Designing a minibinder for a Streptomyces nucleic acid-binding protein

The target was a nucleic acid-binding protein from Streptomyces, or possibly one domain of it: MATTYDFPSDLRAGQEELHQVRAELSALLKRLPWSVEPLDGFSDDGGWRKVERPASPGWSADEQAEVEKLRRREHELAVFVSTHRYWSELSGSDRVEARSQLKHAHETPEGPEDAADSRPS

The starting design was an 82-residue minibinder: LEELFKALMKNLSEVEEVAENGEPVSPAAIEDDLEDIEDNLESLANIVEEEEGPDPALLRRIRRALRRLRRFRRWLRRRRRQ

In silico complex, binder last:
Amino acid sequence: MATTYDFPSDLRAGQEELHQVRAELSALLKRLPWSVEPLDGFSDDGGWRKVERPASPGWSADEQAEVEKLRRREHELAVFVSTHRYWSELSGSDRVEARSQLKHAHETPEGPEDAADSRPS
Amino acid sequence: LEELFKALMKNLSEVEEVAENGEPVSPAAIEDDLEDIEDNLESLANIVEEEEGPDPALLRRIRRALRRLRRFRRWLRRRRRQ
Repeated sequence: MATTYDFPSDLRAGQEELHQVRAELSALLKRLPWSVEPLDGFSDDGGWRKVERPASPGWSADEQAEVEKLRRREHELAVFVSTHRYWSELSGSDRVEARSQLKHAHETPEGPEDAADSRPS
Repeated sequence: LEELFKALMKNLSEVEEVAENGEPVSPAAIEDDLEDIEDNLESLANIVEEEEGPDPALLRRIRRALRRLRRFRRWLRRRRRQ
């Protein structure tokens, strides 16, 4: 049987928010140009080597502020999760397993309950 | 900033020891933990570069830790192929 860890509610909630913040940050960064500063694109195919770079309009001040805000929140949550006292109750391989399970706790929060509710017993 | 860095280095040392000693832990859990540490170190580096003017000593320590972690992950993957 796999070891199951009972995480404190604040630790679980912190990890869930950290995941959400990271997802939001990732989505925002994918929408933003490849460079923070405006840069002209270029294409140089006159030589024996092709060199190509698309133009970038850069990031607006509002976009930069939003990224900064999300990164600050990510940091705060990472500190909270990483320094939680719960980890002092575990050691060695148990702590490694527990961190892995916490990381995945948000992925399938209702899978086992759905299966258990559907059981014929 | 320094608080998170110290916590991550403690965790990294622990994961390295667990993996090297062959303790009873799933290889997937080791990889998950290393990936999480790496993600947190990258996040920390981004903040140090942007928010607080130059703190080159801390940034160097973070980048050194990332190199150590990535080297260890490569070693671990090589070992798992056996």

The site was largely helical. One stretch of the target ran from Glu68 and Arg71 through His75, Ala78 and Val79 to Thr83, with Arg22 nearby. Another ran from a loop at Ser91 and Gly92 through Arg95, Val96 and Arg99 to His104. The binder faced them with its first two helices and the connecting loop.

Computation, not measurement, supplied every structure and every verdict on whether binding rose, fell or held. Each mutant was made from the reference, the best design so far, and compared with it. All changes were to the binder; Arg22 and all residues named from Glu68 upward belong to the target.

1. The first mutant was A7S+V25M+N40D. Binder Ala7 had grazed target Ser82 and Thr83, loop residue Val25 had rested on Ser93, Val96 and Glu97, and Asn40 had hydrogen-bonded to Arg22. As for predicted binding, it ended up about where it began. Ser7 bonded to Ser82, Met25 kept valine's partners and Asp40 formed a salt bridge with Arg22, but lost bridges to target Arg99 may have offset any benefit.

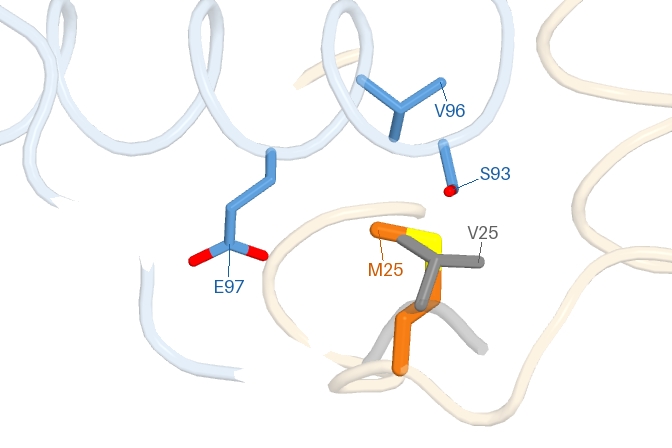
V25M beside target Ser93, Val96 and Glu97, with the old side chain gray, the new one orange and target residues blue. Dashes in these pictures mark polar contacts in a single prediction; the description keeps to bonds found in a majority of the models.

2. Next came E3T+E35W+L44E. Binder Glu35, on helix 2, had paired with target Lys103, while Glu3 had brushed Val79 and Thr83, and Leu44 had brushed His75. Checked in silico, this looked like a wash. Trp35 scarcely reached Lys103, Thr3 stayed peripheral and Glu44 hydrogen-bonded to His75, suggesting that the lost salt bridge was dispensable or compensated.

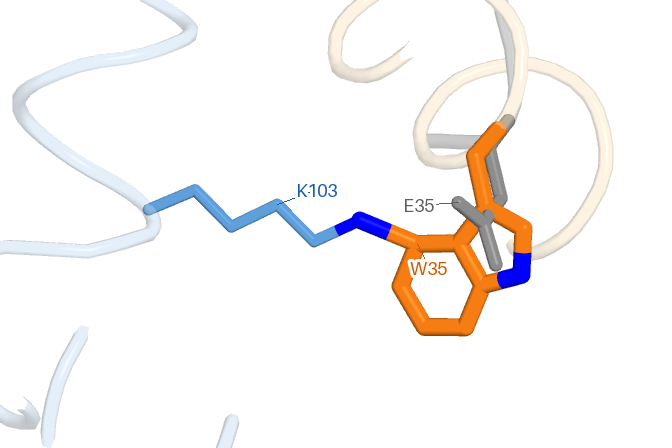
E35W beside target Lys103.

3. In V15Y+E23Q+V25L, binder Val15 had lightly touched target Val96 and Arg99, Glu23 had skimmed Gly92 and Ser93, and Val25 had covered Ser93, Val96 and Glu97. The changes greatly weakened predicted binding. No reliable bound arrangement emerged, so contacts could not explain why. Crowding by the bulky tyrosine was one possibility.

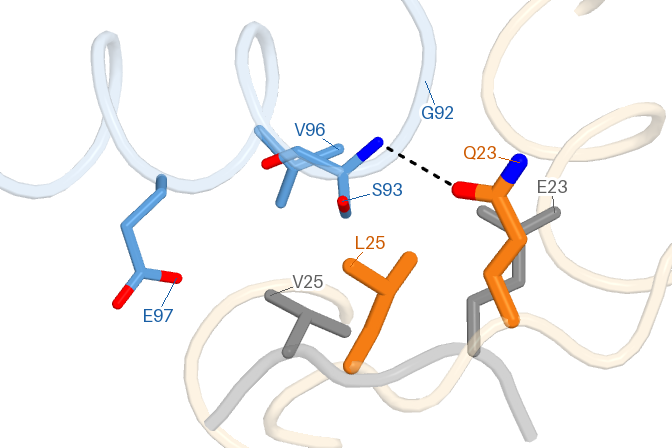
V25L and E23Q with target Gly92, Ser93, Val96 and Glu97.

4. E23H+E50Y replaced binder Glu23, at the fringe of target Gly92 and Ser93, and Glu50, salt-bridged to Arg71. Binding was computed, and the result was parity with the reference. His23 remained marginal, while Tyr50 lay against Arg71, perhaps substituting ring packing for charge attraction.

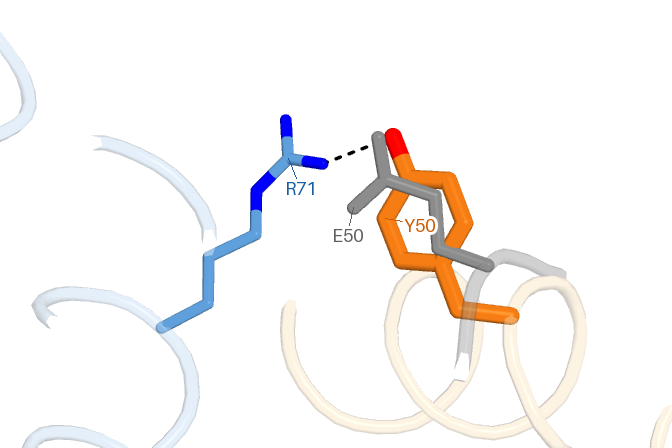
E50Y beside target Arg71.

5. L4T+N40E+I47A involved both helices. Binder Leu4 had sat on target His75, Ala78 and Val79, Asn40 had bonded to Arg22, and Ile47 had leaned on Arg71 and His75. As for this mutant, it ended up binding far worse in the prediction. It could not be placed confidently on the target. Stripping hydrophobic surface from two neighbors of His75 was a plausible cause, although Glu40 could have contributed.

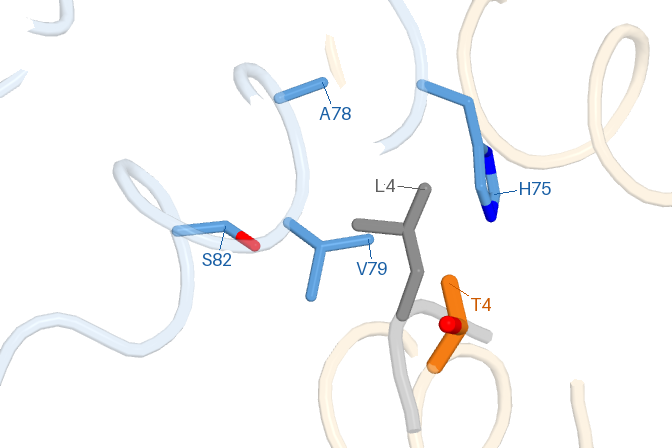
L4T with target His75, Ala78, Val79 and Ser82.

6. L4I+E14H+D33Y again altered binder Leu4 on the His75 patch. Glu14 had bonded to the target's Gly92 backbone and bridged to Arg95 and Arg99; Asp33 had touched Val96 and paired with Arg99. In silico, the mutant looked no better or worse. Ile4 retained only Val79, His14 kept the backbone bond, and Tyr33 rested on Val96 and Arg99. Binder Asp36 picked up a bridge to Arg99, possibly compensating.

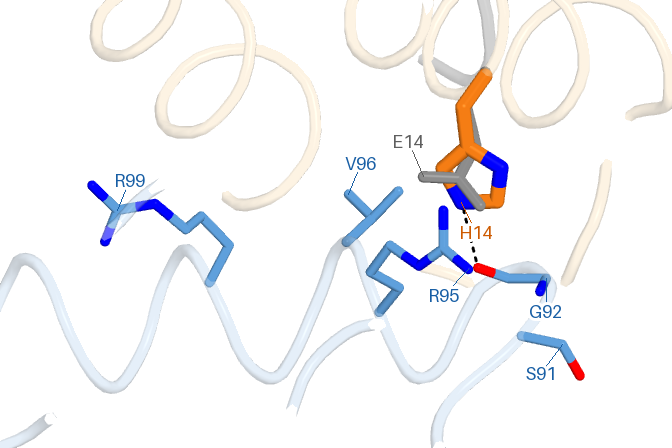
E14H with target Gly92, Arg95 and Arg99.

7. A29L+D32A+I47A lay entirely on helix 2. Binder Ala29 had touched target Glu97, Asp32 had hydrogen-bonded to Ser100, Lys103 and His104, and Ile47 had met Arg71 and His75. The combination weakened modelled binding. Leu29 added contact with Ser100, but Ala32 lost the hydrogen bonds and Ala47 kept only His75. Either truncation to alanine could have been responsible.

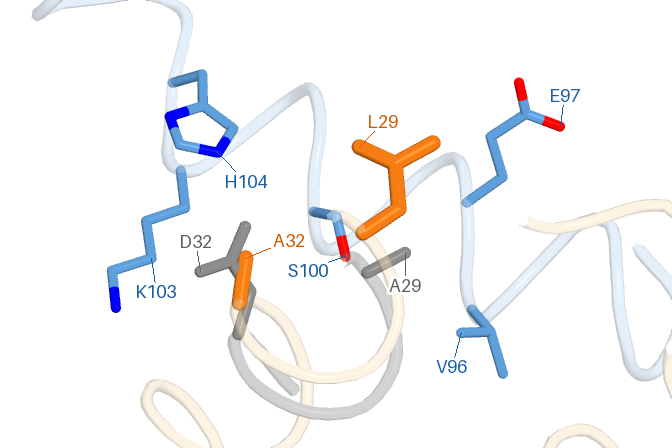
D32A and A29L with target Glu97, Ser100, Lys103 and His104.

8. N11D+I47V altered binder Asn11, hydrogen-bonded to target Arg99, and Ile47, against Arg71 and His75. When binding was modelled, the result was a tie with the reference. Asp11 formed a salt bridge to Arg99 as binder Asp33 lost its own, apparently an even exchange. Val47 still reached His75.

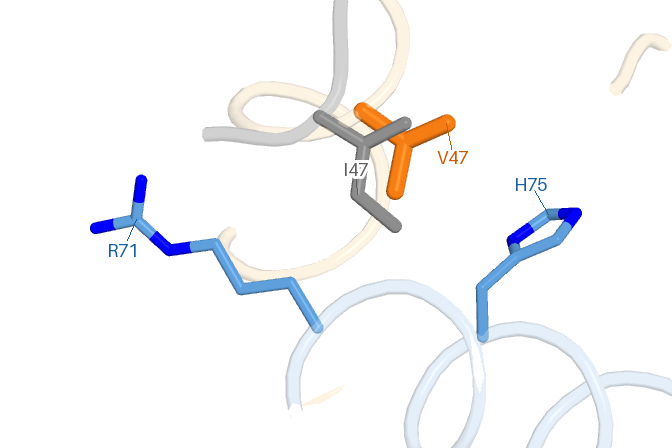
I47V with target Arg71 and His75.

9. In V25A+N46W+I47V, binder Val25 had contacted target Ser93, Val96 and Glu97, Asn46 had touched Arg71, and Ile47 had spanned Arg71 and His75. As for expected binding, it ended up much as before. Ala25 kept the same partners and Trp46 extended to Glu68, but Val47 hardly met His75 and binder Glu50 lost its bridge to Arg71. The gains and losses may have cancelled.

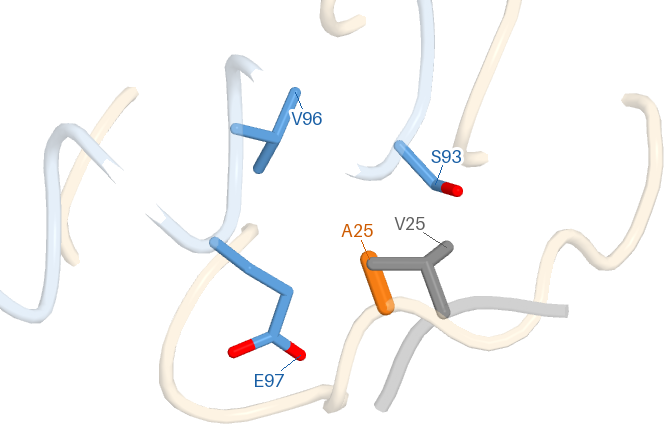
V25A with target Ser93, Val96 and Glu97.

10. E14S+E35Q+N46Q replaced binder Glu14, paired with target Arg95 and Arg99, Glu35, paired with Lys103, and Asn46, beside Arg71. Checked computationally, it looked like a draw. Ser14 hydrogen-bonded to Arg95, Gln35 only grazed Lys103, and Gln46 stayed on Arg71. Those salt bridges seemed to contribute little, as often happens where water competes for the charges.

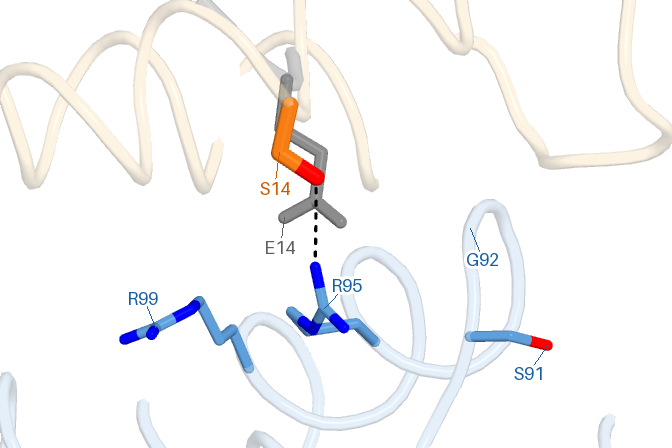
E14S with target Ser91, Gly92, Arg95 and Arg99.

11. In A7H+E14W+N46S, binder Ala7 had skimmed target Ser82 and Thr83, Glu14 had held Gly92, Arg95 and Arg99, and Asn46 had rested on Arg71. These changes lowered predicted binding. His7 touched Thr83, Trp14 lay over Ser91, Gly92 and Arg95, and Ser46 made no lasting contact. Unlike histidine or serine at position 14, tryptophan made no hydrogen bond, which may have mattered, as may the contact lost at 46.

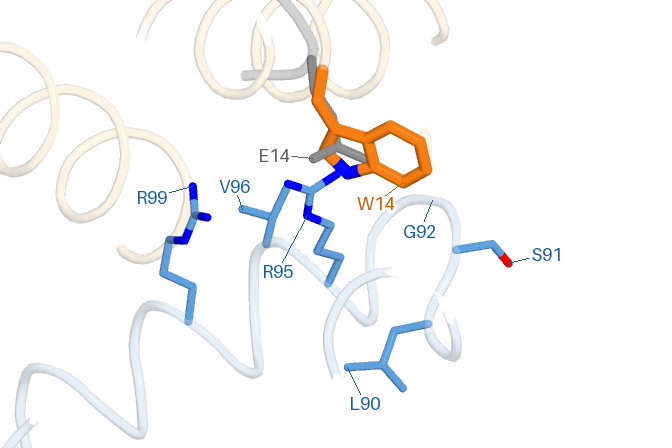
E14W with target Ser91, Gly92, Arg95 and Arg99.

12. L4F+N46W enlarged binder Leu4, on target His75, Ala78 and Val79, and Asn46, on Arg71. Binding was computed, and the result was a gain over the reference, until then still the starting design. Phe4 covered the same patch, and Trp46 spanned Glu68 and Arg71. The broad rings probably buried more surface, though neither was tested alone. Both were carried forward in the new reference.

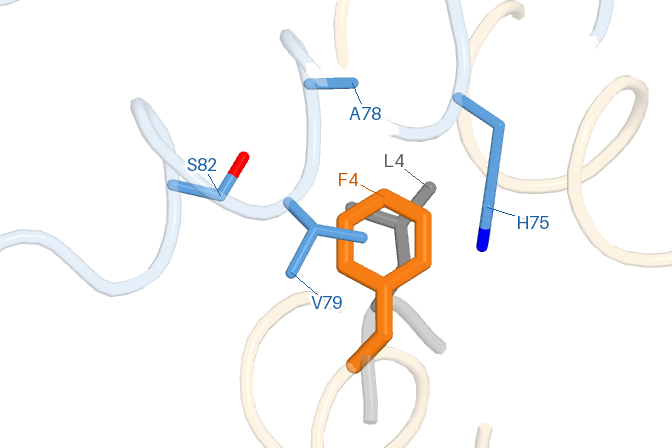
L4F with target His75, Ala78, Val79 and Ser82.

13. In A29T+E50Y+E51Q, binder Ala29 had touched target Glu97, Glu50 had sat near the like-charged Glu68, and Glu51 had brushed Arg72. As for this mutant, its predicted binding ended up level with the reference. Thr29 added Val96 and Ser100, Tyr50 found no stable partner, and Gln51 stayed peripheral. Binder Val25 slipped off Val96 and Glu97, perhaps cancelling any benefit from reduced repulsion.

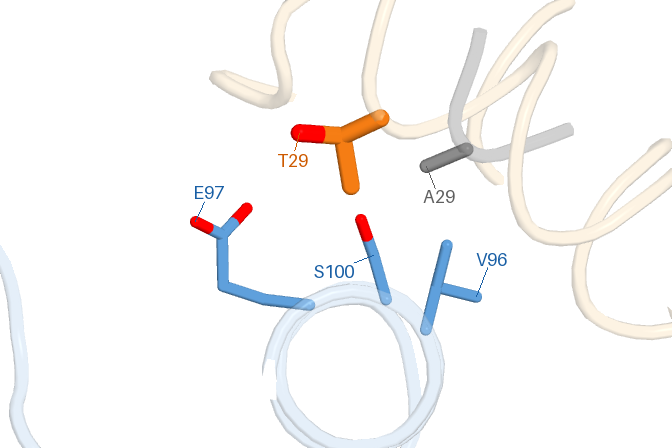
A29T with target Val96, Glu97 and Ser100.

14. I30L+D33N+S43N altered helix 2. Binder Ile30 had grazed target Val96, Asp33 had touched Val96 and bridged to Arg99, and Ser43 had only skimmed Arg71, Glu74 and His75. In silico this looked like an upgrade, and it became the reference. Leu30 stayed marginal, while Asn33 hydrogen-bonded to the backbone of Val96, and Asn43 to that of Arg71. Asparagine's amide can donate to a backbone carbonyl, as charged aspartate cannot, and the new bonds plausibly outweighed the lost bridges to Arg99.

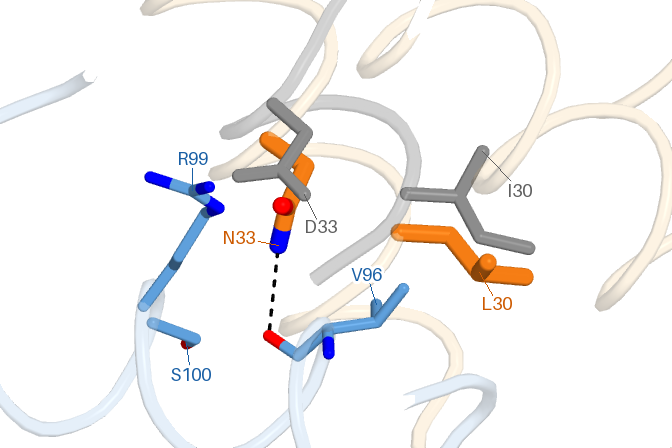
D33N and I30L with target Val96, Arg99 and Ser100.

15. In D36G+D39Q+I47V, binder Asp36 had bridged to target Arg22 and Lys103, Asp39 had brushed Arg22 and Glu74, and Ile47 had rested on Arg72 and His75. The set improved predicted binding, and all three changes were kept. Gly36 made no steady contact, Gln39 lay against Arg22, and Val47 retained His75. Binder Phe4 now also reached Ser82 and Thr83, so the binder may have settled more snugly, though no single change could be credited.

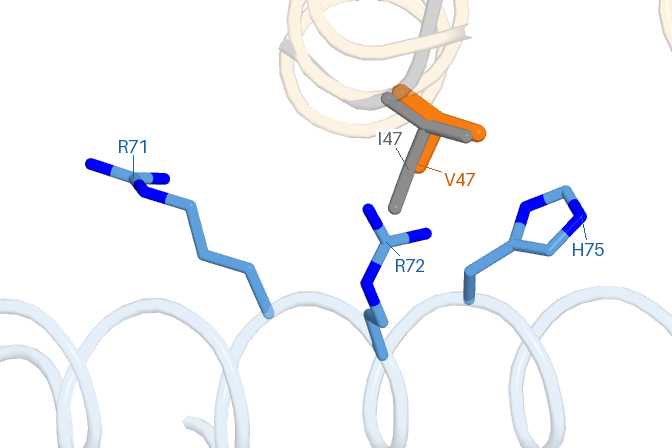
I47V with target Arg71, Arg72 and His75.

16. E17S+A28E replaced binder Glu17, which had no regular target partner, and Ala28, just touching target Ser100. Binding was modelled, and the result was parity with the reference. Ser17 stayed uninvolved and Glu28 merely grazed Ser100 and His104, although binder Phe4 lost Thr83. Both changed positions were probably too peripheral to matter much.

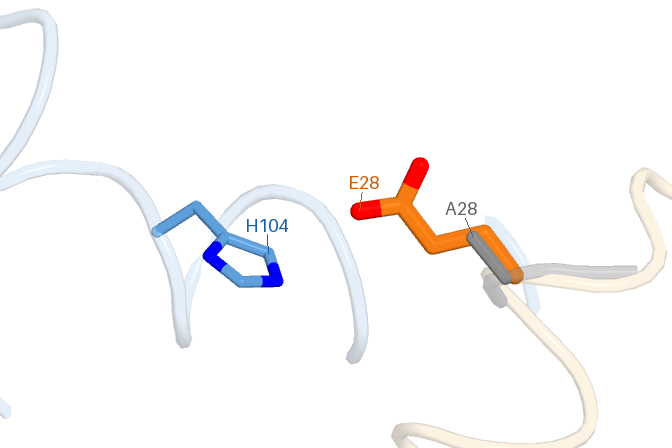
A28E beside target His104.

17. In K10G+V25A+N33D, binder Lys10 had made no lasting contact, Val25 had covered target Val96 and Glu97, and Asn33 had bonded to the Val96 backbone. As for computed binding, it ended up worse. Ala25 touched only Ser93, Asp33 traded the backbone bond for a bridge to Arg99, and binder Phe4 withdrew from Ser82 and Thr83. This fitted a preference for asparagine over aspartate at 33, but Gly10, still away from the target, might also have loosened helix 1.

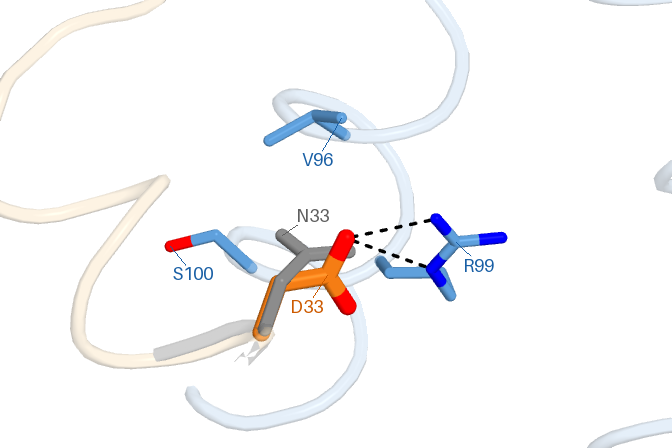
N33D with target Val96, Arg99 and Ser100.

18. F4D+N40R replaced binder Phe4, spread across target His75, Ala78, Val79, Ser82 and Thr83, and Asn40, bonded to Arg22 and Ser82. Checked in silico, it looked like a severe downgrade. Asp4 retained only Val79, while Arg40 touched Ala78 and kept Ser82 but lost Arg22. A small charged group probably suited the largely nonpolar patch poorly, and Arg40 may have been repelled by target Arg22.

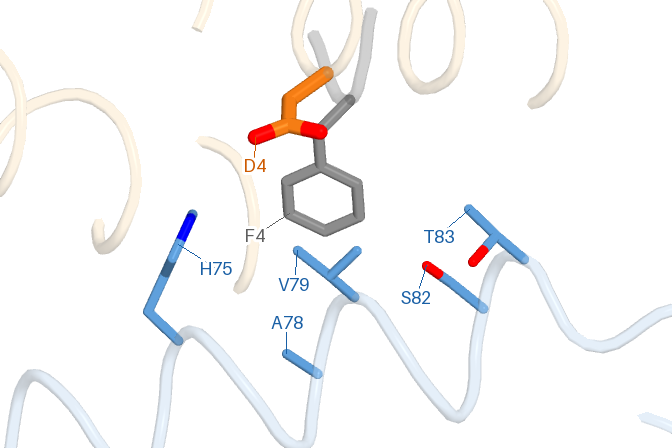
F4D with target His75, Ala78, Val79, Ser82 and Thr83.

The best design was mutant 15, which carried L4F+I30L+D33N+D36G+D39Q+S43N+N46W+I47V and was predicted to bind far better than the start, with a confidently modelled interface: LEEFFKALMKNLSEVEEVAENGEPVSPAALEDNLEGIEQNLENLAWVVEEEEGPDPALLRRIRRALRRLRRFRRWLRRRRRQ

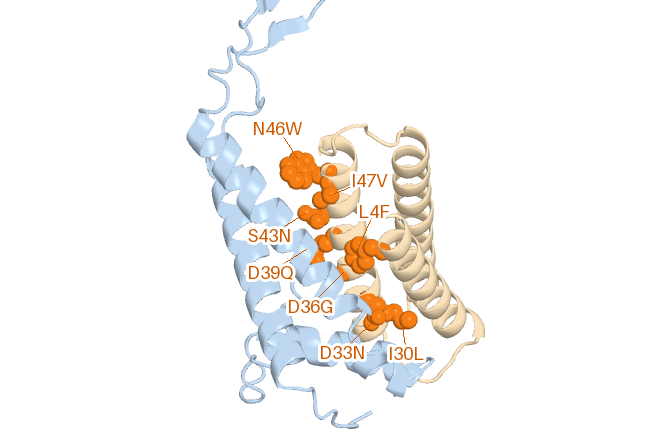
The final complex, with the target pale blue, the binder pale orange and side chains that differ from the start as orange spheres.

What, then, did this target want? Since changes always came in groups, the answers remained inferences. The predictions favored a large hydrophobic side chain at binder position 4, ideally phenylalanine, on the target patch around His75, Ala78 and Val79. They favored it alongside tryptophan at 46, over Glu68, Arg71 and Arg72, and valine or isoleucine at 47, against His75. At the other end, the binder's modest nonpolar residues Val18, Val25 and Ala29 covered the target from Gly92 to Glu97.

Among polar contacts, the predictions favored hydrogen bonds, while several salt bridges appeared expendable. Binder asparagines at 33 and 43 reached the target backbone, Asn11 bonded to Arg99, Gln39 and Asn40 met Arg22, and Asp32 held Ser100 and His104. Position 14 accepted several side chains able to bond to Gly92 or Arg95.

The predictions disfavored combinations with a small polar or charged residue at 4 and a long charged one at 40, alanine at 32 or 47, a large aromatic at 14 or 15, or glycine at 10 together with a return to aspartate at 33.